The target was the flagellar protein FlbT.

Target sequence: MPLMLTLKPGERVILAGAVIKNGPTVSHLQIENQVTLLRQKDILTEIEATTPCKKIYLIVQLMYIGDGLNSELAQVYWDLVRDVLTAAPSTNDLISQISAYILNSSFYPALKVAKKLILYEEELIKHATTLG

Starting antibody Fv, numbered sequentially along each chain: VH: DVQLQESGPSLVKPSQTLSLTCSVTGDSILGSAWSWIRKFPGNRLEYMGYVRIFDDTGYNPSLKSRISITRDTSKNQYYLDLNSVTTEDTATYYCANNNLDYWGQGTLVTVSA VL: DIVLTQSPATLSVTPGNSVSLSCRASQSVGSELHWYQQKSHESPRLLIKFASTLESGIPSRFSGSGSGTDFTLSINSVETEDFGMYFCQQSYSSPYTFGGGTKLEIK

Computed backbone of the complex, before any changes:
């Protein structure tokens, strides 16, 4: 079934590996085949990846929009995982889920769990600052 | 395919900083590690170091206090700074990808008073 | 640092003959040994990765063997375009290191 995609003025989307920025007016697109898609709200940039869990999300994002897992992305991912687990062992369940999806080449489900990991990190930070 | 091109000065005075740019075309530099290698007169090759996502670096210990490798993803470029050079730093400098299977053409840098 | 010793330093060969180039590591590098060709005024060109895997686009007359500390690059029926420098490089331990090279020249 074709996907209908409506883009607001200036909205970015990643479609089949291409970064597309819409022009000054609304655009309506019909995507006739199955391709990778990330809407602007789900795209994280490197500059925005300011926390360890956001960095994990960005690495999974690169696997999803690119050619999947490779040795370079794997090394960065496992280094980040080690750091996060050391600092916050309670993240283990979410990280284990992300890792299992990555190893099964299920990068979109991995990305969705990585979003949950970001939200959990935000709660950990909020809890720590309010206890102070 | 990925293409790499070095640019920068061909002559640097002793004690100054050698600064080179590698321009990468054909793919984004964001998701990979990127290297600098140099070849001395007499055909000796030396791996200098790399930079990768989140500005993580790894440097040859022989250069540790003098080397800096940085990148600018918006320009799709990465850079070499080598401080306090001497005539012994005269070499052809190459940029290359992580696996060292794509190389730039090389640029000769002479360190001379 | 892992020292890679290449021998011989120079190898003279008549086109059509076969040759073998040696690379010896100062400690085991497993199979993380790679071979490069460099002709005058050119950048290094990857020939063999991981001791024995031929890089895409490289003629099948090139082959690699070995593991641990002793590695060999073989060129079966050398052609005139094969003359130049050959380097081994290890990726087992930081920093990566290169051998001193073998010059292959026409006899």
């Amino acid at each position: 079934m074709p996907l209908m995609l409506t883009l607001k003025p200036g909205e970015r989307v990643i479609l089949a590996g291409a970064v597309i920025k819409n022009g000054p007016t609304v655009s309506h697109l019909q995507i006739e085949n199955q391709v990778t898609l990330l809407r602007q709200k789900d795209i994280l940039t490197e500059i925005e990846a300011t926390t360890p869990c956001k960095k994990i999300y960005l690495i999974v994002q690169l696997m999803y929009i690119g050619d999947g897992l490779n040795s370079e992305l794997a090394q960065v991912y496992w280094d980040l995982v080690r750091d996060v687990l050391t600092a916050a062992p309670s993240t283990n369940d979410l990280i284990s889920q992300i890792s299992a999806y990555i190893l099964n080449s299920s990068f979109y489900p991995a990305l969705k769990v990585a979003k949950k990991l970001i939200l959990y990190e935000e709660e950990l930070i909020k809890h720590a600052t309010t206890l102070g | 395919d990925v293409q790499l091109q070095e640019s920068g000065p061909s002559l640097v005075k002793p004690s100054q900083t050698l600064s080179l740019t590698c321009s990468v075309t054909g793919d984004s530099i964001l998701g990979s590690a990127w290297s600098w290698i140099r070849k001395f007169p007499g055909n000796r090759l030396e791996y200098m170091g790399y930079v990768r996502i989140f500005d993580d670096t790894g440097y040859n210990p022989s250069l540790k206090s003098r080397i800096s490798i940085t990148r600018d993803t918006s320009k799709n470029q990465y850079y070499l700074d080598l401080n306090s050079v001497t005539t012994e730093d005269t070499a052809t400098y190459y940029c290359a990808n992580n696996n060292l299977d794509y190389w730039g053409q090389g640029t000769l840098v002479t360190v001379s008073a | 640092d892992i020292v890679l010793t290449q021998s011989p330093a120079t190898l003279s060969v008549t086109p059509g003959n076969s040759v073998s180039l040696s690379c010896r590591a100062s400690q085991s590098v497993g199979s993380e040994l790679h071979w490069y060709q460099q002709k005058s005024h050119e950048s290094p060109r990857l020939l063999i990765k991981f001791a024995s895997t031929l890089e895409s686009g490289i003629p099948s007359r090139f082959s690699g063997s070995g593991s641990g500390t002793d590695f060999t690059l073989s060129i079966n029926s050398v052609e005139t375009e094969d003359f130049g420098m050959y380097f081994c490089q290890q990726s087992y331990s930081s920093p990566y290191t290169f051998g001193g090279g073998t010059k292959l020249e026409i006899k």

All structures and changes in binding described here were predicted by computation, and none was measured.

Variant 1 combined heavy-chain L30I and F54N. L30 had rested against target E46 and L62, while F54 lay among target E46, K55, L58, I59 and V76 and hydrogen-bonded to E46 through its backbone. Predicted binding was greatly reduced, and the starting design remained the parent sequence. No reliable pose emerged. A small polar side chain probably could not replace the ring on this largely hydrophobic patch, although L30I may have contributed.

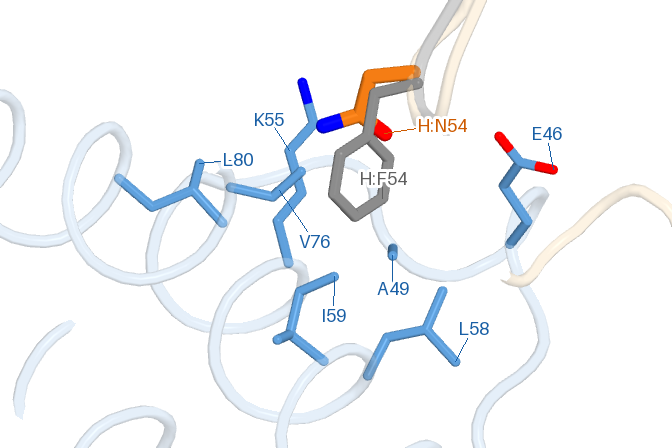
Heavy-chain F54N overlaid on the parent pose near target E46, K55, L58 and I59, with the old side chain gray, the new one orange and target residues blue. Dashes in these pictures mark polar contacts in a single prediction; the description keeps to bonds found in a majority of the models.

Variant 2 paired heavy-chain S32R with light-chain E32N. The serine had hydrogen-bonded to target E72, and the light-chain glutamate had no lasting target contact. The pair was predicted to strengthen binding, and both edits entered the parent sequence. R32 lay against E72 and formed a salt bridge with it, while light-chain N32 stayed unengaged. Heavy-chain N98 lost its contacts with E72, and a like-charge approach between heavy-chain D55 and target E46 disappeared. The new charge pairing was the likelier explanation, but the edits were not tested separately.

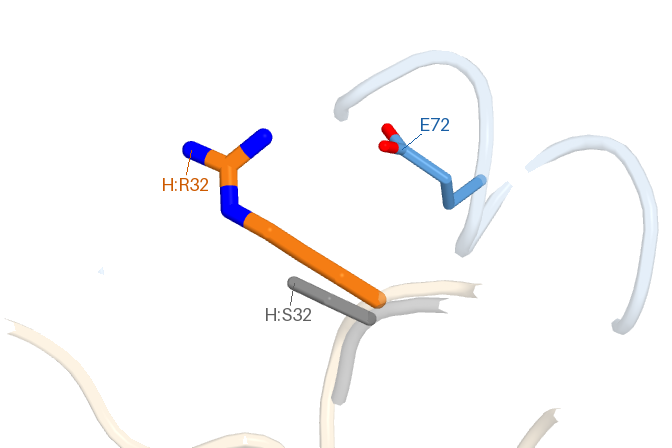
Heavy-chain S32R beside target E72.

Variant 3 introduced heavy-chain G31R, where glycine had only grazed target L62, N70, E72 and L73. Predicted binding was improved, and the edit was carried forward. The arginine hydrogen-bonded to the target backbone at L62 and G68 and lay along L62, G66 and D67, while its own backbone bonded to N70. Heavy-chain N97, N98 and N99 also gained hydrogen bonds to target E72. The long side chain, rich in hydrogen-bond donors, apparently secured a target loop beyond the reach of glycine.

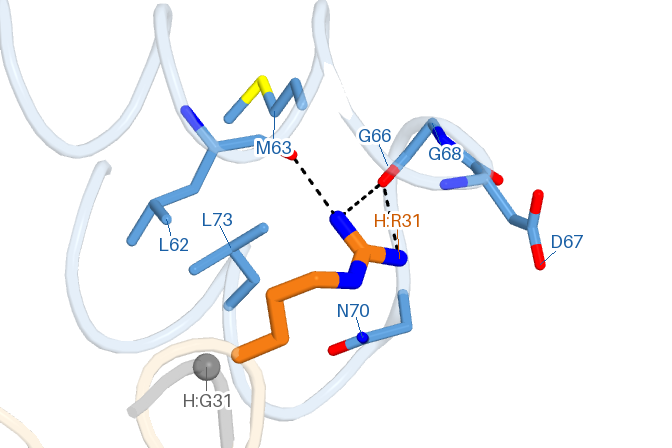
Heavy-chain G31R with target L62, G66, D67, G68 and N70.

Variant 4 made heavy-chain N99K in CDR-H3. The asparagine had hydrogen-bonded to target S71 and held E72 through packing and a backbone hydrogen bond. The predicted effect was negative, and the edit was dropped. Lysine still touched E72 but made neither bond, and heavy-chain N97 and N98 lost theirs to E72. Extra positive charge seemingly could not compensate for the disrupted network.

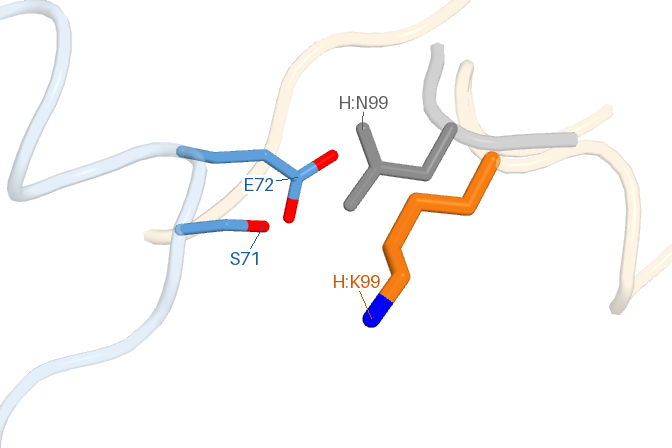
Heavy-chain N99K near target S71 and E72.

Variant 5 carried heavy-chain R32H and F54R, replacing the salt-bridge partner of target E72 and the ring that contacted target E46, K55, L58 and I59. It was predicted to be strongly deleterious and was set aside. The complex could not be modelled with confidence. Histidine is mostly uncharged at neutral pH, and arginine would bring charge near hydrophobic residues and K55, so either edit could have been responsible.

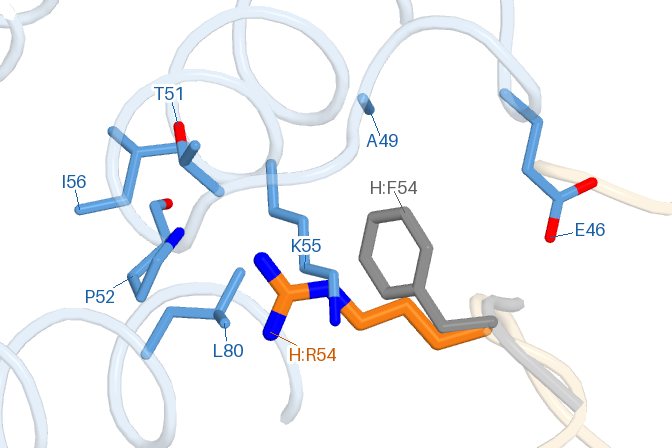
Heavy-chain F54R overlaid on the parent pose near target E46, A49, K55 and L80.

Variant 6 joined heavy-chain A33S with F54W. A33 had only brushed target E72, whereas F54 sat against target E46, K55, L58 and I59. Predicted binding was essentially unchanged, so the parent sequence stayed. S33 made a backbone hydrogen bond to E72. W54 kept the old contacts, reached target A49 and L80, and bonded to the backbone of E46, but heavy-chain I53 lost contact with target L58 and V76. The patch appeared to accept a larger aromatic ring, perhaps at its neighbour's expense.

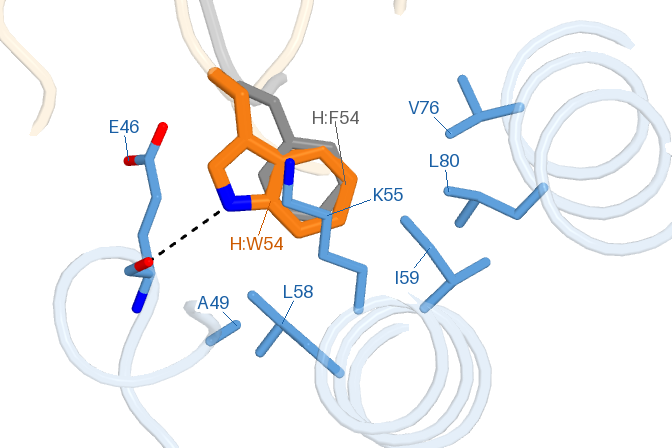
Heavy-chain F54W among target E46, A49, K55, L58, I59 and L80.

Variant 7 made the single edit heavy-chain R32L, at the arginine paired with target E72. It was predicted to weaken binding greatly and was not kept. Leucine still touched E72 but could form no salt bridge, and heavy-chain L30 and R31 lost contacts with target L62. Packing against the glutamate was apparently a poor substitute for matching its charge.

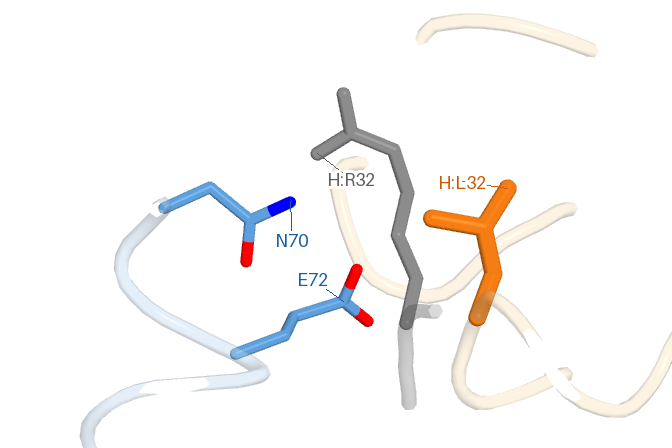
Heavy-chain R32L beside target N70 and E72.

Variant 8 combined heavy-chain A33F and D56V. A33 had made marginal contact with target E72, and D56 had no consistent partner. Together the edits were predicted to be roughly neutral, and neither was retained. F33 lay against target E72, Q75 and V76 and bonded to E72 through its backbone. However, heavy-chain R52 lost its salt bridge to target D79, and heavy-chain N97 and N98 lost their bonds to E72. The gains and losses may have cancelled.

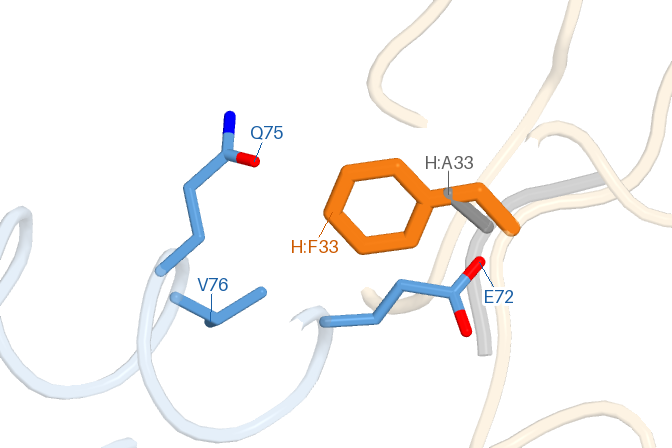
Heavy-chain A33F with target E72, Q75 and V76.

In variant 9, heavy-chain D55N removed a negative charge that had scarcely contacted target E46. Predicted binding stayed about the same, and the parent sequence stood. N55 was just as peripheral, while a backbone hydrogen bond to target E72 was gained at heavy-chain A33 and lost at N99. There was probably little repulsion to relieve.

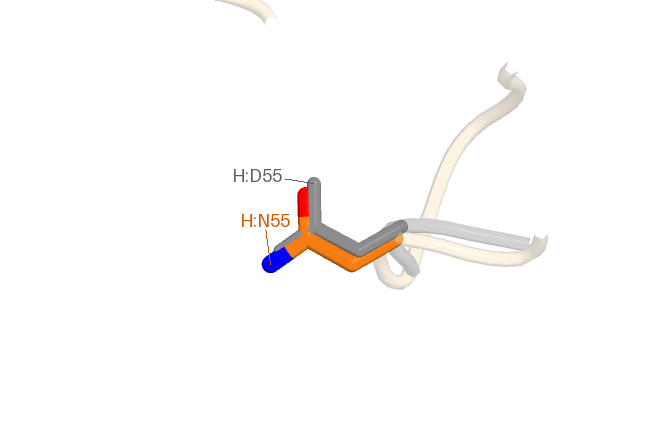
Heavy-chain D55N, with no target residue close enough to be drawn.

Variant 10 carried heavy-chain R32I and A33L, where arginine had formed the salt bridge to target E72 and alanine had lightly touched that residue. The predicted effect was strongly negative, and both edits were discarded. I32 contacted target E72 and L73, while L33 remained marginal. Heavy-chain L30 exchanged target L62 for I65, and R31 lost its hold on L62. The resemblance to R32L suggested that the missing charge mattered, though A33L could not be excluded.

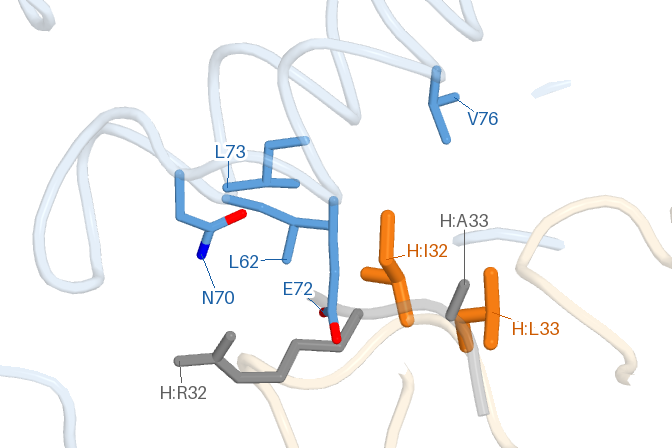
Heavy-chain R32I and A33L near target L62, N70, E72, L73 and V76.

Variant 11 introduced heavy-chain I53E in CDR-H2, where isoleucine had nestled against target L58, I59 and V76. Predicted binding was sharply reduced, leaving the parent sequence in place. No dependable pose was found. Burying a carboxylate against these hydrophobic helix residues would likely cost it its water without supplying a partner.

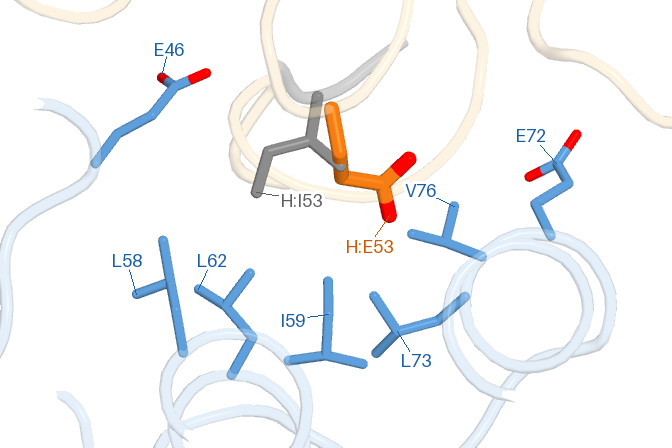
Heavy-chain I53E overlaid on the parent pose near target L58, I59, L62 and V76.

In variant 12, heavy-chain R32W put an aromatic ring in place of the charged partner of target E72. The edit was predicted to be deleterious and was not adopted. Tryptophan rested on target N70 instead, and heavy-chain N97, N98 and N99 lost their hydrogen bonds to E72. The penalty was smaller than with leucine, but bulk again seemed unable to replace the salt bridge.

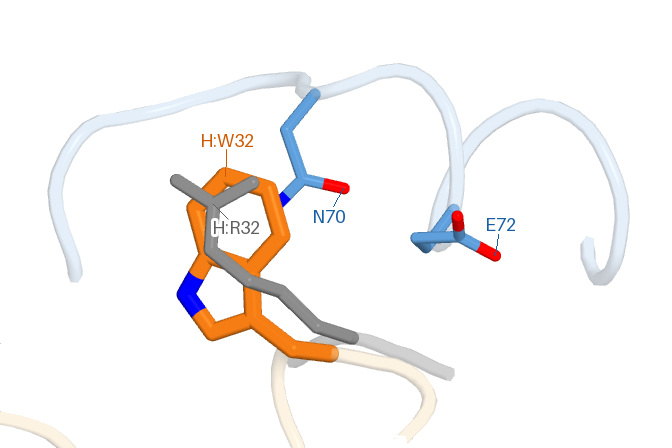
Heavy-chain R32W beside target N70 and E72.

Variant 13 made heavy-chain R52Q. The arginine had leaned on target V76 and formed a salt bridge with D79. This was predicted to weaken binding, so R52 stayed. Glutamine only skimmed V76, and heavy-chain N97 and N99 lost bonds to target E72, although A33 gained one. The shorter, neutral side chain presumably lacked both the reach and the charge for D79.

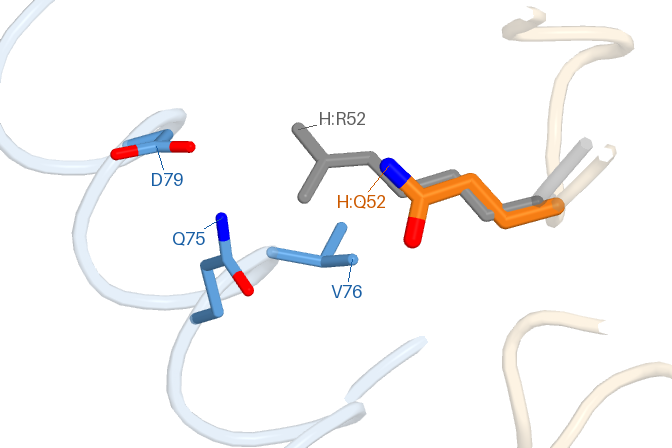
Heavy-chain R52Q with target Q75, V76 and D79.

Variant 14 paired heavy-chain I53L with N97T. I53 had contacted target L58, I59 and V76, and N97 had hydrogen-bonded to target E72. Predicted binding was reduced, and the edits were left out. L53 shifted to target L62, T97 made no stable contact, and heavy-chain N98 and N99 lost their hydrogen bonds to the target. Altered branching at either position could have disturbed the fit.

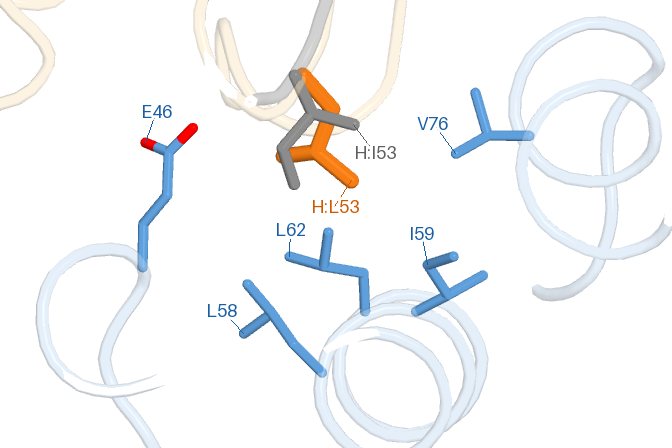
Heavy-chain I53L near target L58, I59, L62 and V76.

The best design overall was variant 3, carrying heavy-chain G31R and S32R and light-chain E32N. Its predicted binding was greatly improved over the start, and its interface was modelled with confidence.

Final sequence: VH: DVQLQESGPSLVKPSQTLSLTCSVTGDSILRRAWSWIRKFPGNRLEYMGYVRIFDDTGYNPSLKSRISITRDTSKNQYYLDLNSVTTEDTATYYCANNNLDYWGQGTLVTVSA VL: DIVLTQSPATLSVTPGNSVSLSCRASQSVGSNLHWYQQKSHESPRLLIKFASTLESGIPSRFSGSGSGTDFTLSINSVETEDFGMYFCQQSYSSPYTFGGGTKLEIK

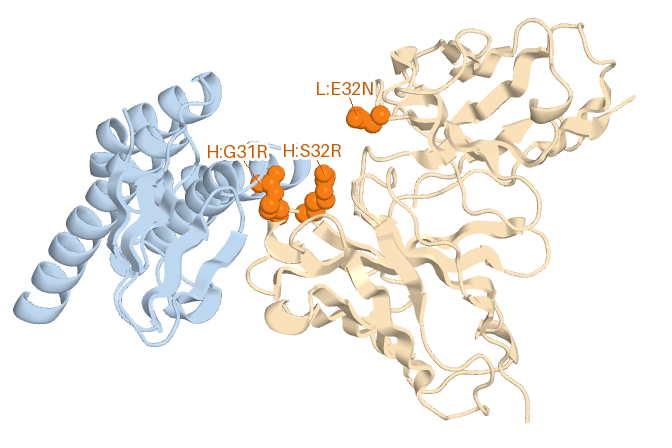
The final complex, with the target pale blue, the binder pale orange and side chains that differ from the start as orange spheres.

The predictions favored a heavy-chain interface that combined hydrophobic packing with charge pairing. I53 and an aromatic residue at position 54 covered target L58 and I59, while L30 touched target L62. Heavy-chain R32, R52 and the unedited framework residue R71 paired with target E72, D79 and E46, respectively. Arginine at heavy-chain position 31 engaged the target loop from G66 to N70, and asparagines 97 to 99 supplied hydrogen bonds around target S71 and E72.

The predictions disfavored replacing heavy-chain R32 or R52 with the neutral residues tried, or placing glutamate at 53 or lysine at 99. Asparagine or arginine at 54 also looked best avoided, though each was seen only alongside another edit. Added packing brought no predicted gain when existing contacts were lost in exchange.